The target is a ribosome-associated protein from Oscillospiraceae, or possibly one domain of it, and the binder is a nanobody of 120 residues.

Target sequence: MQKIKVPIRTEYIKMDSLLKFAGVADTGGMAKEIIEQGEVTLDGETVVQRGKKVRPGMTVQVGLDVLIEVTSA

Starting nanobody: QVQLQESGGGLVQAGGSLRLSCAASGSTFDIFRMGWYRQAPGKQRELVAAILSDGSTLYANSVKGRFTISRDNAANTVYLQMNSLKPEDTAVYYCNVKLPYDPENPDGYWGQGTQVTVSS

Co-folded model of the target and the binder:
Amino acid sequence: MQKIKVPIRTEYIKMDSLLKFAGVADTGGMAKEIIEQGEVTLDGETVVQRGKKVRPGMTVQVGLDVLIEVTSA
Amino acid sequence: QVQLQESGGGLVQAGGSLRLSCAASGSTFDIFRMGWYRQAPGKQRELVAAILSDGSTLYANSVKGRFTISRDNAANTVYLQMNSLKPEDTAVYYCNVKLPYDPENPDGYWGQGTQVTVSS
């Protein structure tokens, strides 16, 4: 499990943008597929909407491989 | 704004080594991530390696064990040590710097690219 802290300057980041920005997905299409296949949780709950808003303090897990902690910049 | 200056590319025989450098200047105090991408002809740009401000690293599976990324935080410079080079490593290598997420510049700043050519 790799842990990544991702600082954002905005109030939120969309889930697909987060996966691209963190480097988990190389393209928006890849991010969409990962999310829609149910591989992503937000604070422990599965999310399938690519546009789900993620805010500082929230944690995103992608499968068993990556844990993203979103922080305020 | 951030300006990037890459160096270290060139022609090398298979099995050889190269070291790439990328110096960042300008508004650099909050750099979140520095790294290297590469693009071979006819292929999409792919992440090679990245290093975050906390020192954690990411590597593409194809380069693990052969490439080492490091950074000098005081100089805002990132390095890529490339050992055991193979012809499939031939590509233009781009330095990339990311600041905290902002929708106006989500991809950050890019270098001009440096050619790495590995001959058999």

The site spans strand residues near the target's N-terminus (Gln2 and Ile4 to Ile8), the following loop (Arg9, Thr10, Tyr12, Ile13), a helix (Ser17 and Lys20 to Ala22), and nearby Gly23 and Ala73. Numbering runs sequentially along each chain, without an antibody scheme.

All structures and binding effects here are computed, and none is measured in a laboratory. Each trial makes substitutions in the template, the best nanobody so far, and is judged against it.

Problem: What is the likely effect of Pro106Ile?

Solution: Likely a loss in binding. Pro106, in the binder's CDR3, only brushes the target's Phe21, and with isoleucine the complex has no reliable modelled arrangement. So light a contact does not explain the loss, though a branched hydrophobic side chain may suit this spot poorly. The template keeps proline.

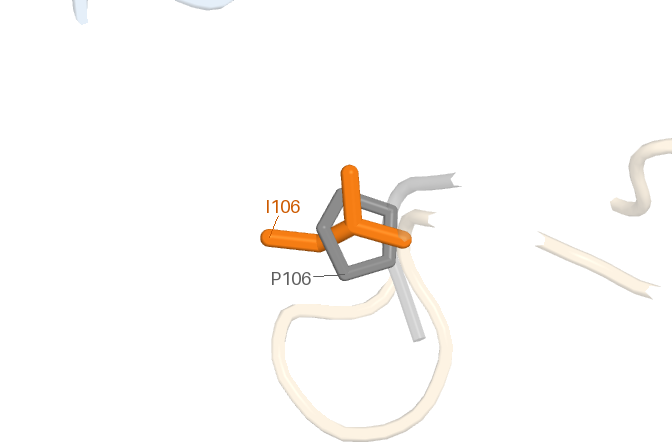
Pro106Ile, with no target residue close enough to draw; close-ups show the old side chain in gray, the new one in orange and target residues in blue. Only one of the repeated predictions is pictured each time, with dashes for its possible hydrogen bonds; a bond that most other predictions lack is treated as absent in the text.

Problem: Does Leu99Asn make a better or a worse binder?

Solution: A much worse binder, by prediction. Leu99 in CDR3 lies at the fringe of the target's Arg9 and Phe21, and the asparagine variant cannot be placed with confidence. Asparagine is similar in size but polar, so a hydrophobic side chain may be needed to support the loop. The substitution is dropped.

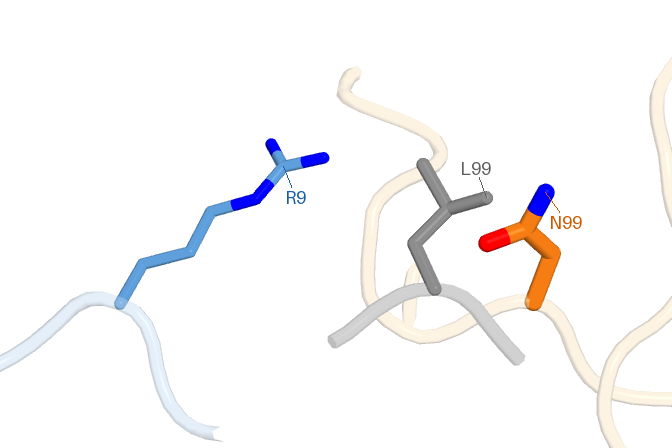
Leu99Asn beside the target's Arg9.

Problem: Does the Pro106Glu variant lose affinity for the target?

Solution: No, it is predicted to gain affinity. Where proline grazes only the target's Phe21, glutamate lightly reaches Lys20 as well. A negative charge near that lysine is a plausible benefit, although no salt bridge is seen. This variant becomes the template.

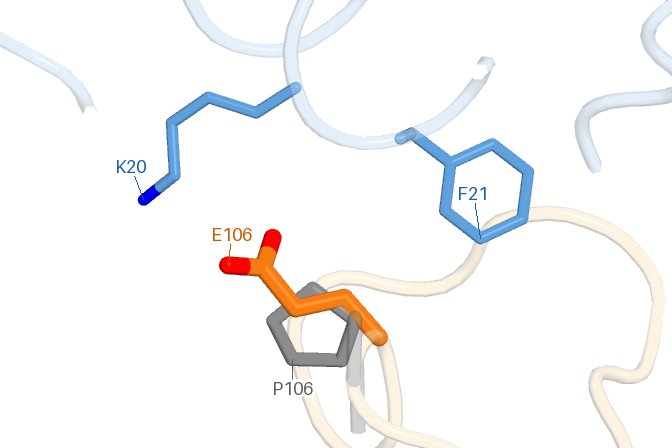
Pro106Glu with the target's Lys20 and Phe21.

Problem: Does Arg33Lys/Tyr101Asn help, hurt or make no difference?

Solution: It hurts predicted binding badly. Arg33 in CDR1 hydrogen-bonds to the backbone of the target's Ala22. Tyr101 in CDR3 forms backbone-to-backbone hydrogen bonds with the target's Pro7 and Arg9, and rests against Ile8, Ile13 and Phe21. The variant has no dependable binding position. Lysine has less reach than arginine and asparagine lacks the ring, so either could be responsible. Neither is kept.

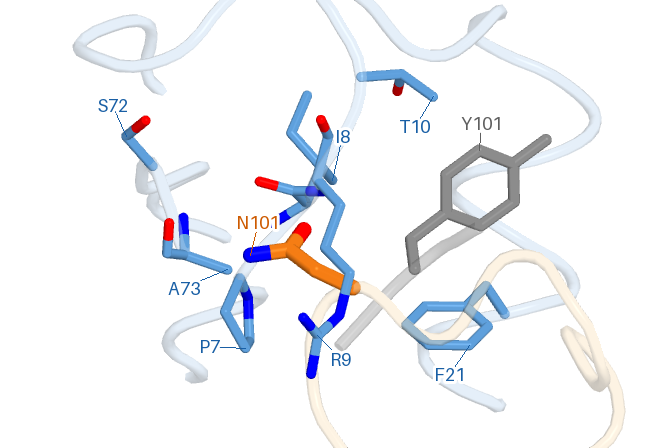
Tyr101Asn, with the variant laid onto the earlier design's pose, among target residues including Pro7, Ile8, Arg9 and Phe21.

Problem: Can the Pro103His variant out-bind the template?

Solution: No, it is expected to fall far short. Pro103 in CDR3 sits against the target's Thr10, while the histidine variant finds no convincing fit. Proline restricts the backbone, so replacing it may cost both the contact and the loop's shape. Proline stays.

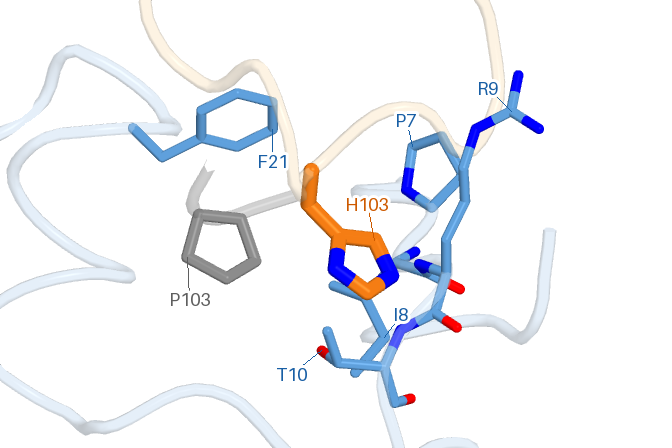
Pro103His, laid onto the earlier design's pose, with target residues Pro7 to Thr10 and Phe21.

Problem: In brief, what is the binding consequence of Pro100Tyr?

Solution: A steep predicted decline. Pro100 in CDR3 nestles against the target's Pro7, Arg9 and Ala73, and with tyrosine the binder's placement becomes uncertain. The large ring may not fit there, and a freer backbone could disturb the hydrogen bonds of the binder's neighboring Tyr101. The template is unchanged.

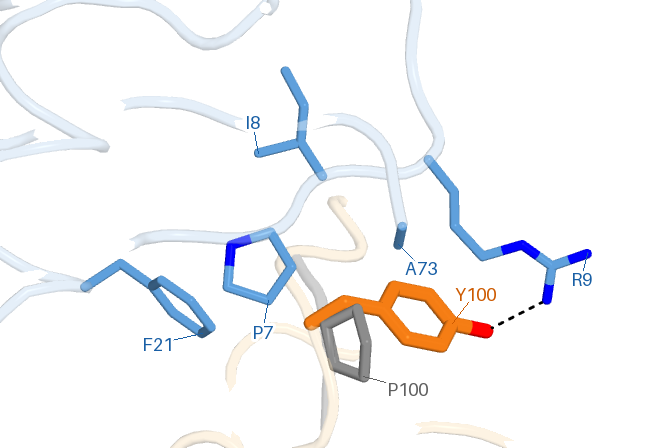
Pro100Tyr near the target's Pro7, Arg9 and Ala73.

Problem: What is the likely effect of Phe32Leu/Asp102Phe?

Solution: Likely a large loss in binding. Phe32 in CDR1 covers the target's Val6, Pro7 and Phe21, while Asp102 in CDR3 just reaches Arg9. No trustworthy complex emerges for the variant. It gives up both a ring on a hydrophobic patch and a negative charge near arginine, and this trial cannot separate the two. Both substitutions are discarded.

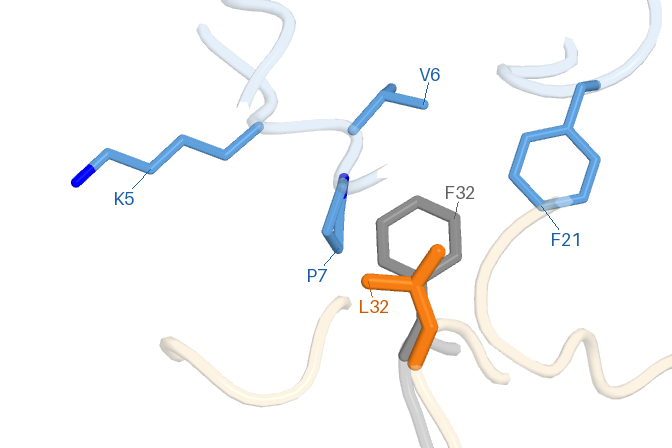
Phe32Leu, from the double substitution, with the target's Val6, Pro7 and Phe21.

Problem: Does Phe32Leu alone make a better or a worse binder?

Solution: A much worse binder is predicted, again without a reliable arrangement. Leucine is hydrophobic too, but probably cannot cover the target's Val6, Pro7 and Phe21 as a broad, flat ring does. This substitution is enough to account for the previous result, leaving the effect of Asp102Phe unknown. Phe32 is retained.

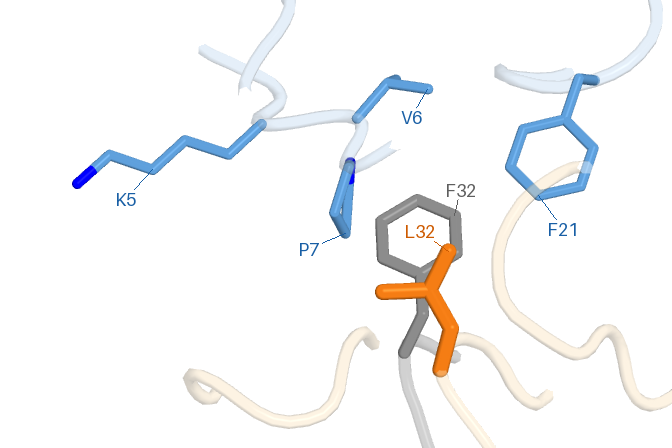
Phe32Leu with the target's Lys5, Val6, Pro7 and Phe21.

Problem: Does the Phe32Leu/Thr57Gln variant lose affinity for the target?

Solution: Yes, much of the predicted affinity is lost. In the template, Phe32 lies on the hydrophobic patch and the backbone of Thr57 in CDR2 hydrogen-bonds to the target's Gln2. The variant cannot be positioned reliably. Glutamine does not rescue Phe32Leu, and little else can be said of it. The template stands.

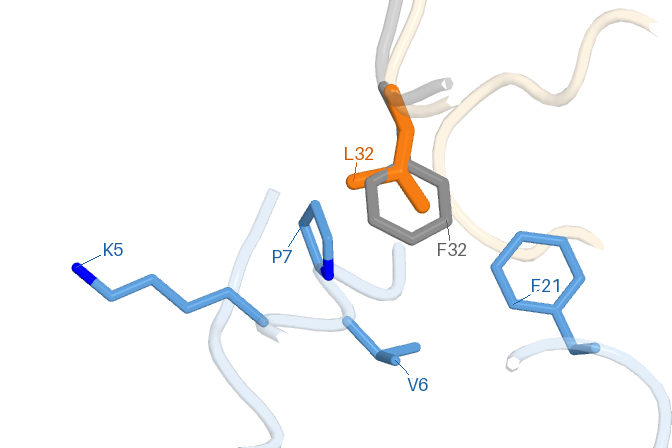
Phe32Leu, from the variant that also carries Thr57Gln, near the target's Val6, Pro7 and Phe21.

Problem: Does Ser53Thr/Leu99Ile help, hurt or make no difference?

Solution: It helps predicted binding. Position 53 in CDR2 has no lasting contact with the target as either residue. Leu99 in this template skims the target's Phe21, and isoleucine skims Arg9 too, while the binder's Thr57 loses its backbone hydrogen bond to Gln2. These shifts do not explain the gain. Both new side chains branch close to the backbone and might steady their loops, but neither can be credited alone. Both enter the template.

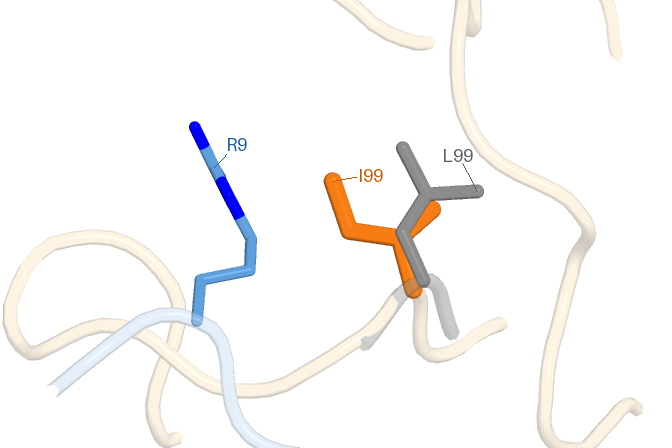
Leu99Ile beside the target's Arg9.

Problem: Can the Phe29Tyr variant out-bind the template?

Solution: Yes, it is predicted to. Phe29 in CDR1 makes no consistent contact, whereas tyrosine lies against the target's Arg9 and hydrogen-bonds to it. The added hydroxyl probably gives the ring a polar hold on the arginine. This variant is the new template.

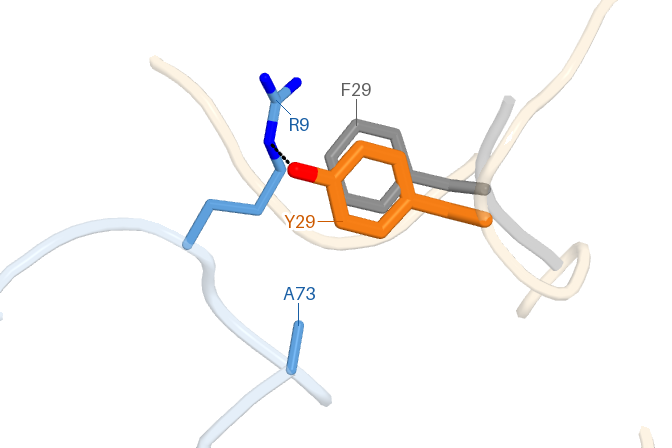
Phe29Tyr with the target's Arg9 and Ala73.

Problem: In brief, what is the binding consequence of Leu52Gly?

Solution: A sharp predicted decline. Leu52 in CDR2 rests on the target's Ile4, and glycine loses that contact. New contacts appear elsewhere: the binder's Arg33 meets Ile4, its Leu47 backbone hydrogen-bonds to Asp26, and its Ser56 bonds to the backbone of Lys3. This suggests a rearrangement that fails to make up for the missing hydrophobic side chain. Leucine stays.

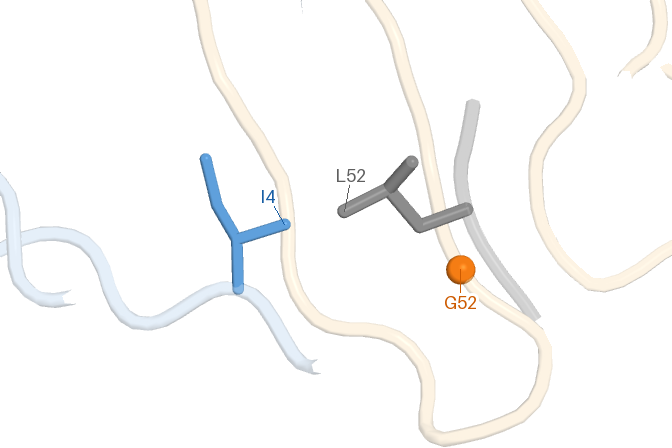
Leu52Gly beside the target's Ile4.

Problem: What is the likely effect of Glu106Val?

Solution: Likely a large loss in binding. In the current template, Glu106 hydrogen-bonds to the target's Ser17, whereas valine merely grazes Phe21. Valine has neither a hydrogen-bonding side chain nor a charge to complement Lys20. Taken with the proline and isoleucine results, this suggests that the helix prefers a polar, acidic partner here. Glutamate is kept.

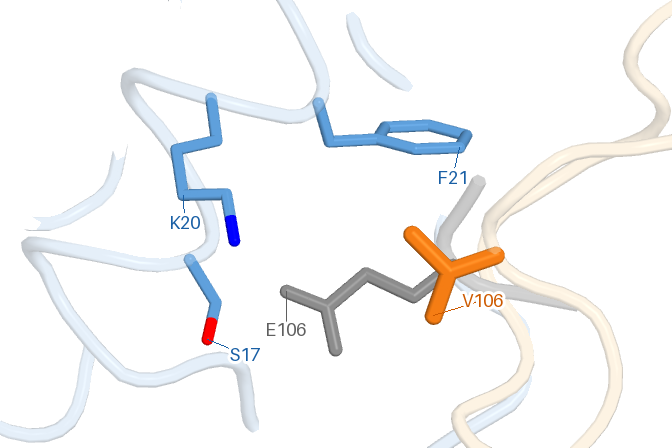
Glu106Val with the target's Ser17, Lys20 and Phe21.

Problem: Does Lys98Trp/Asn105Trp make a better or a worse binder?

Solution: A far worse binder is expected. Lys98 in CDR3 lies along the target's Phe21 and hydrogen-bonds to its backbone, while Asn105 lightly touches Arg9 and Phe21. The variant's binding position is unresolved. Two bulky rings may crowd the interface, and the lysine's amine is gone, but the blame cannot be divided. Neither substitution is carried forward.

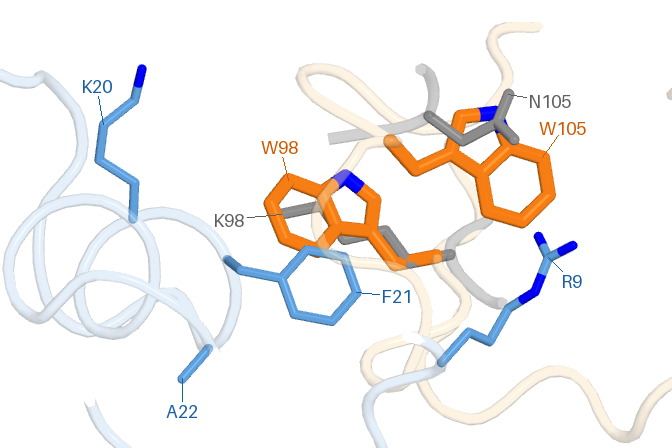
Lys98Trp/Asn105Trp, laid onto the earlier design's pose, with the target's Arg9, Lys20, Phe21 and Ala22.

Problem: Does the Arg33His variant lose affinity for the target?

Solution: Yes, predicted affinity falls a long way. In this template Arg33 makes only glancing contact with the target's Phe21, Ala22 and Gly23. Histidine keeps just the touch on Ala22, and a new salt bridge from the binder's Asp107 to the target's Lys20 does not compensate. The contacts hardly explain so large a drop, though arginine's length and positive charge may suit the end of the helix. Arginine remains.

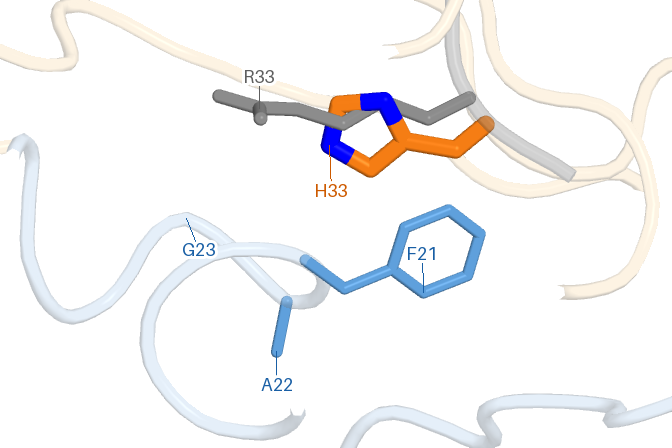
Arg33His with the target's Phe21, Ala22 and Gly23.

Problem: Does Tyr101Phe help, hurt or make no difference?

Solution: It is about neutral in the prediction. Phenylalanine preserves the backbone hydrogen bonds to the target's Pro7 and Arg9, along with the packing against Ile8, Ile13 and Phe21. The hydroxyl therefore appears dispensable, with the ring and backbone doing the work. With no clear gain, the template keeps tyrosine.

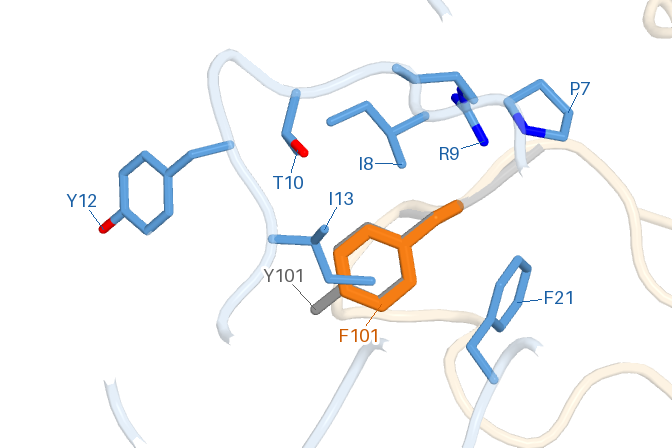
Tyr101Phe among target residues including Pro7, Ile8, Arg9, Ile13 and Phe21.

Problem: Can the Arg33Leu variant out-bind the template?

Solution: No, it is predicted to fall short. Arginine's light contacts with the target's Phe21, Ala22 and Gly23 give way to no stable contact at all. Like histidine, leucine is shorter and lacks a fixed positive charge, which may underlie both losses. The contacts do not show why leucine costs less. The substitution is set aside.

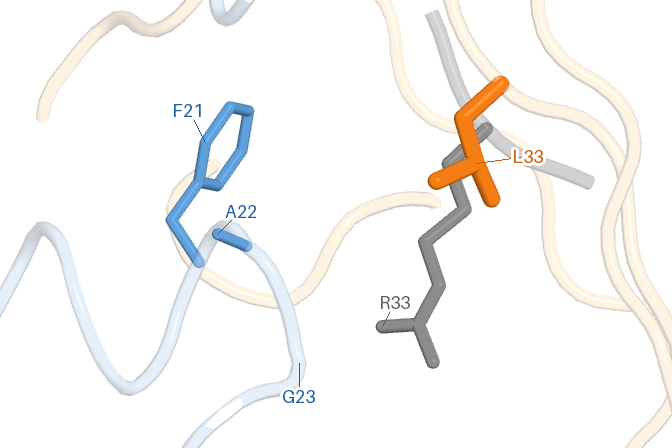
Arg33Leu with the target's Phe21, Ala22 and Gly23.

Problem: In brief, what is the binding consequence of Ile99Leu/Asn105Ser?

Solution: A large predicted decline. Ile99 and Asn105 each brush the target's Arg9 and Phe21. Leucine retains only the touch on Phe21, and serine makes no persistent contact. Such faint contacts do not account for the loss, so CDR3 shape may be involved. The result fits a preference for isoleucine at 99 without proving it, since both comparisons with leucine include a second substitution. The template is unchanged.

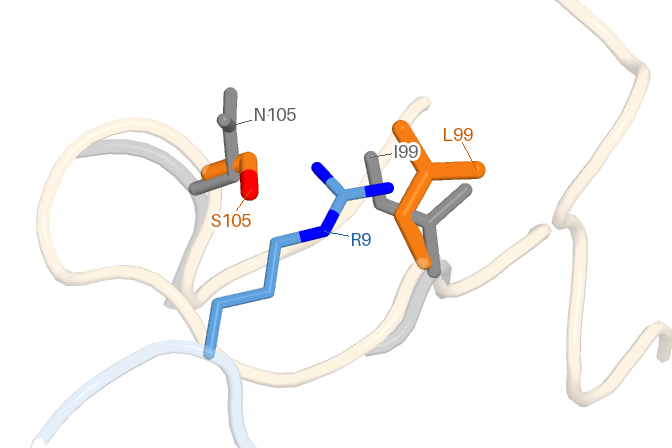
Ile99Leu/Asn105Ser near the target's Arg9.

Problem: What is the likely effect of Lys98Ile?

Solution: Likely a loss in binding. Isoleucine still lies against the target's Phe21 but cannot make lysine's hydrogen bond to that residue's backbone. The position seems to need both a hydrocarbon stem and a polar tip. Lysine is retained.

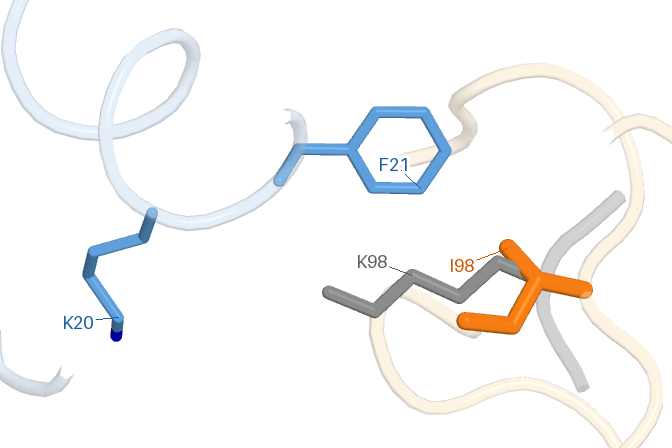
Lys98Ile with the target's Lys20 and Phe21.

The best design overall is the template produced by the Phe29Tyr trial, carrying Phe29Tyr/Ser53Thr/Leu99Ile/Pro106Glu. It is predicted to bind far better than the starting nanobody, and its interface is modelled with confidence.

Final nanobody: QVQLQESGGGLVQAGGSLRLSCAASGSTYDIFRMGWYRQAPGKQRELVAAILTDGSTLYANSVKGRFTISRDNAANTVYLQMNSLKPEDTAVYYCNVKIPYDPENEDGYWGQGTQVTVSS

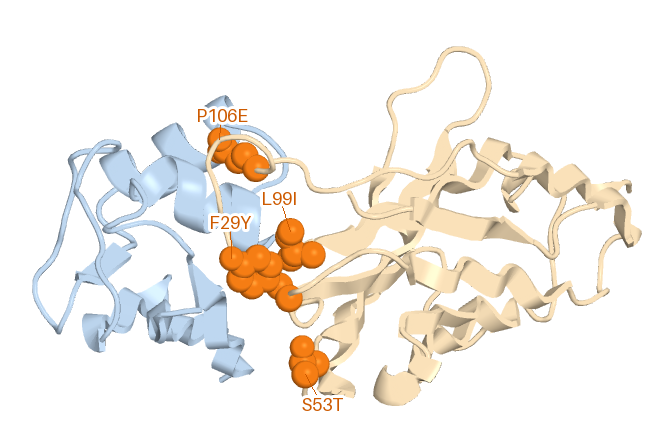
The whole final complex, with the target in pale blue, the binder in pale orange and the side chains that differ from the start as orange spheres.

The predictions favor a binder that covers this target's hydrophobic surface with aromatic rings. Phe32 lies over the target's Ile4, Val6, Pro7 and Phe21, with Leu52 also covering Ile4. Tyrosine or phenylalanine at 101 meets Ile8, Ile13 and Phe21 while its backbone pairs with Pro7 and Arg9. The binder's Pro100 and Pro103 supply compact contacts on either side and probably hold CDR3 in shape.

Around this core, the predictions favor well-placed polar groups: Tyr29 for the target's Arg9, Lys98 for the backbone of Phe21, Glu106 for Ser17 and nearby Lys20, and Arg33 at the end of the helix. Asp102 also rests on Arg9, though it is never tested alone. Position 99 seems to need a hydrophobic side chain, with isoleucine and its companion Thr53 supported only as a pair.

The predictions argue against shrinking the binder's Phe32 or Leu52, replacing Pro100 or Pro103 with large rings, putting asparagine at 99, shortening Arg33, or placing branched hydrophobic side chains at 98 or 106.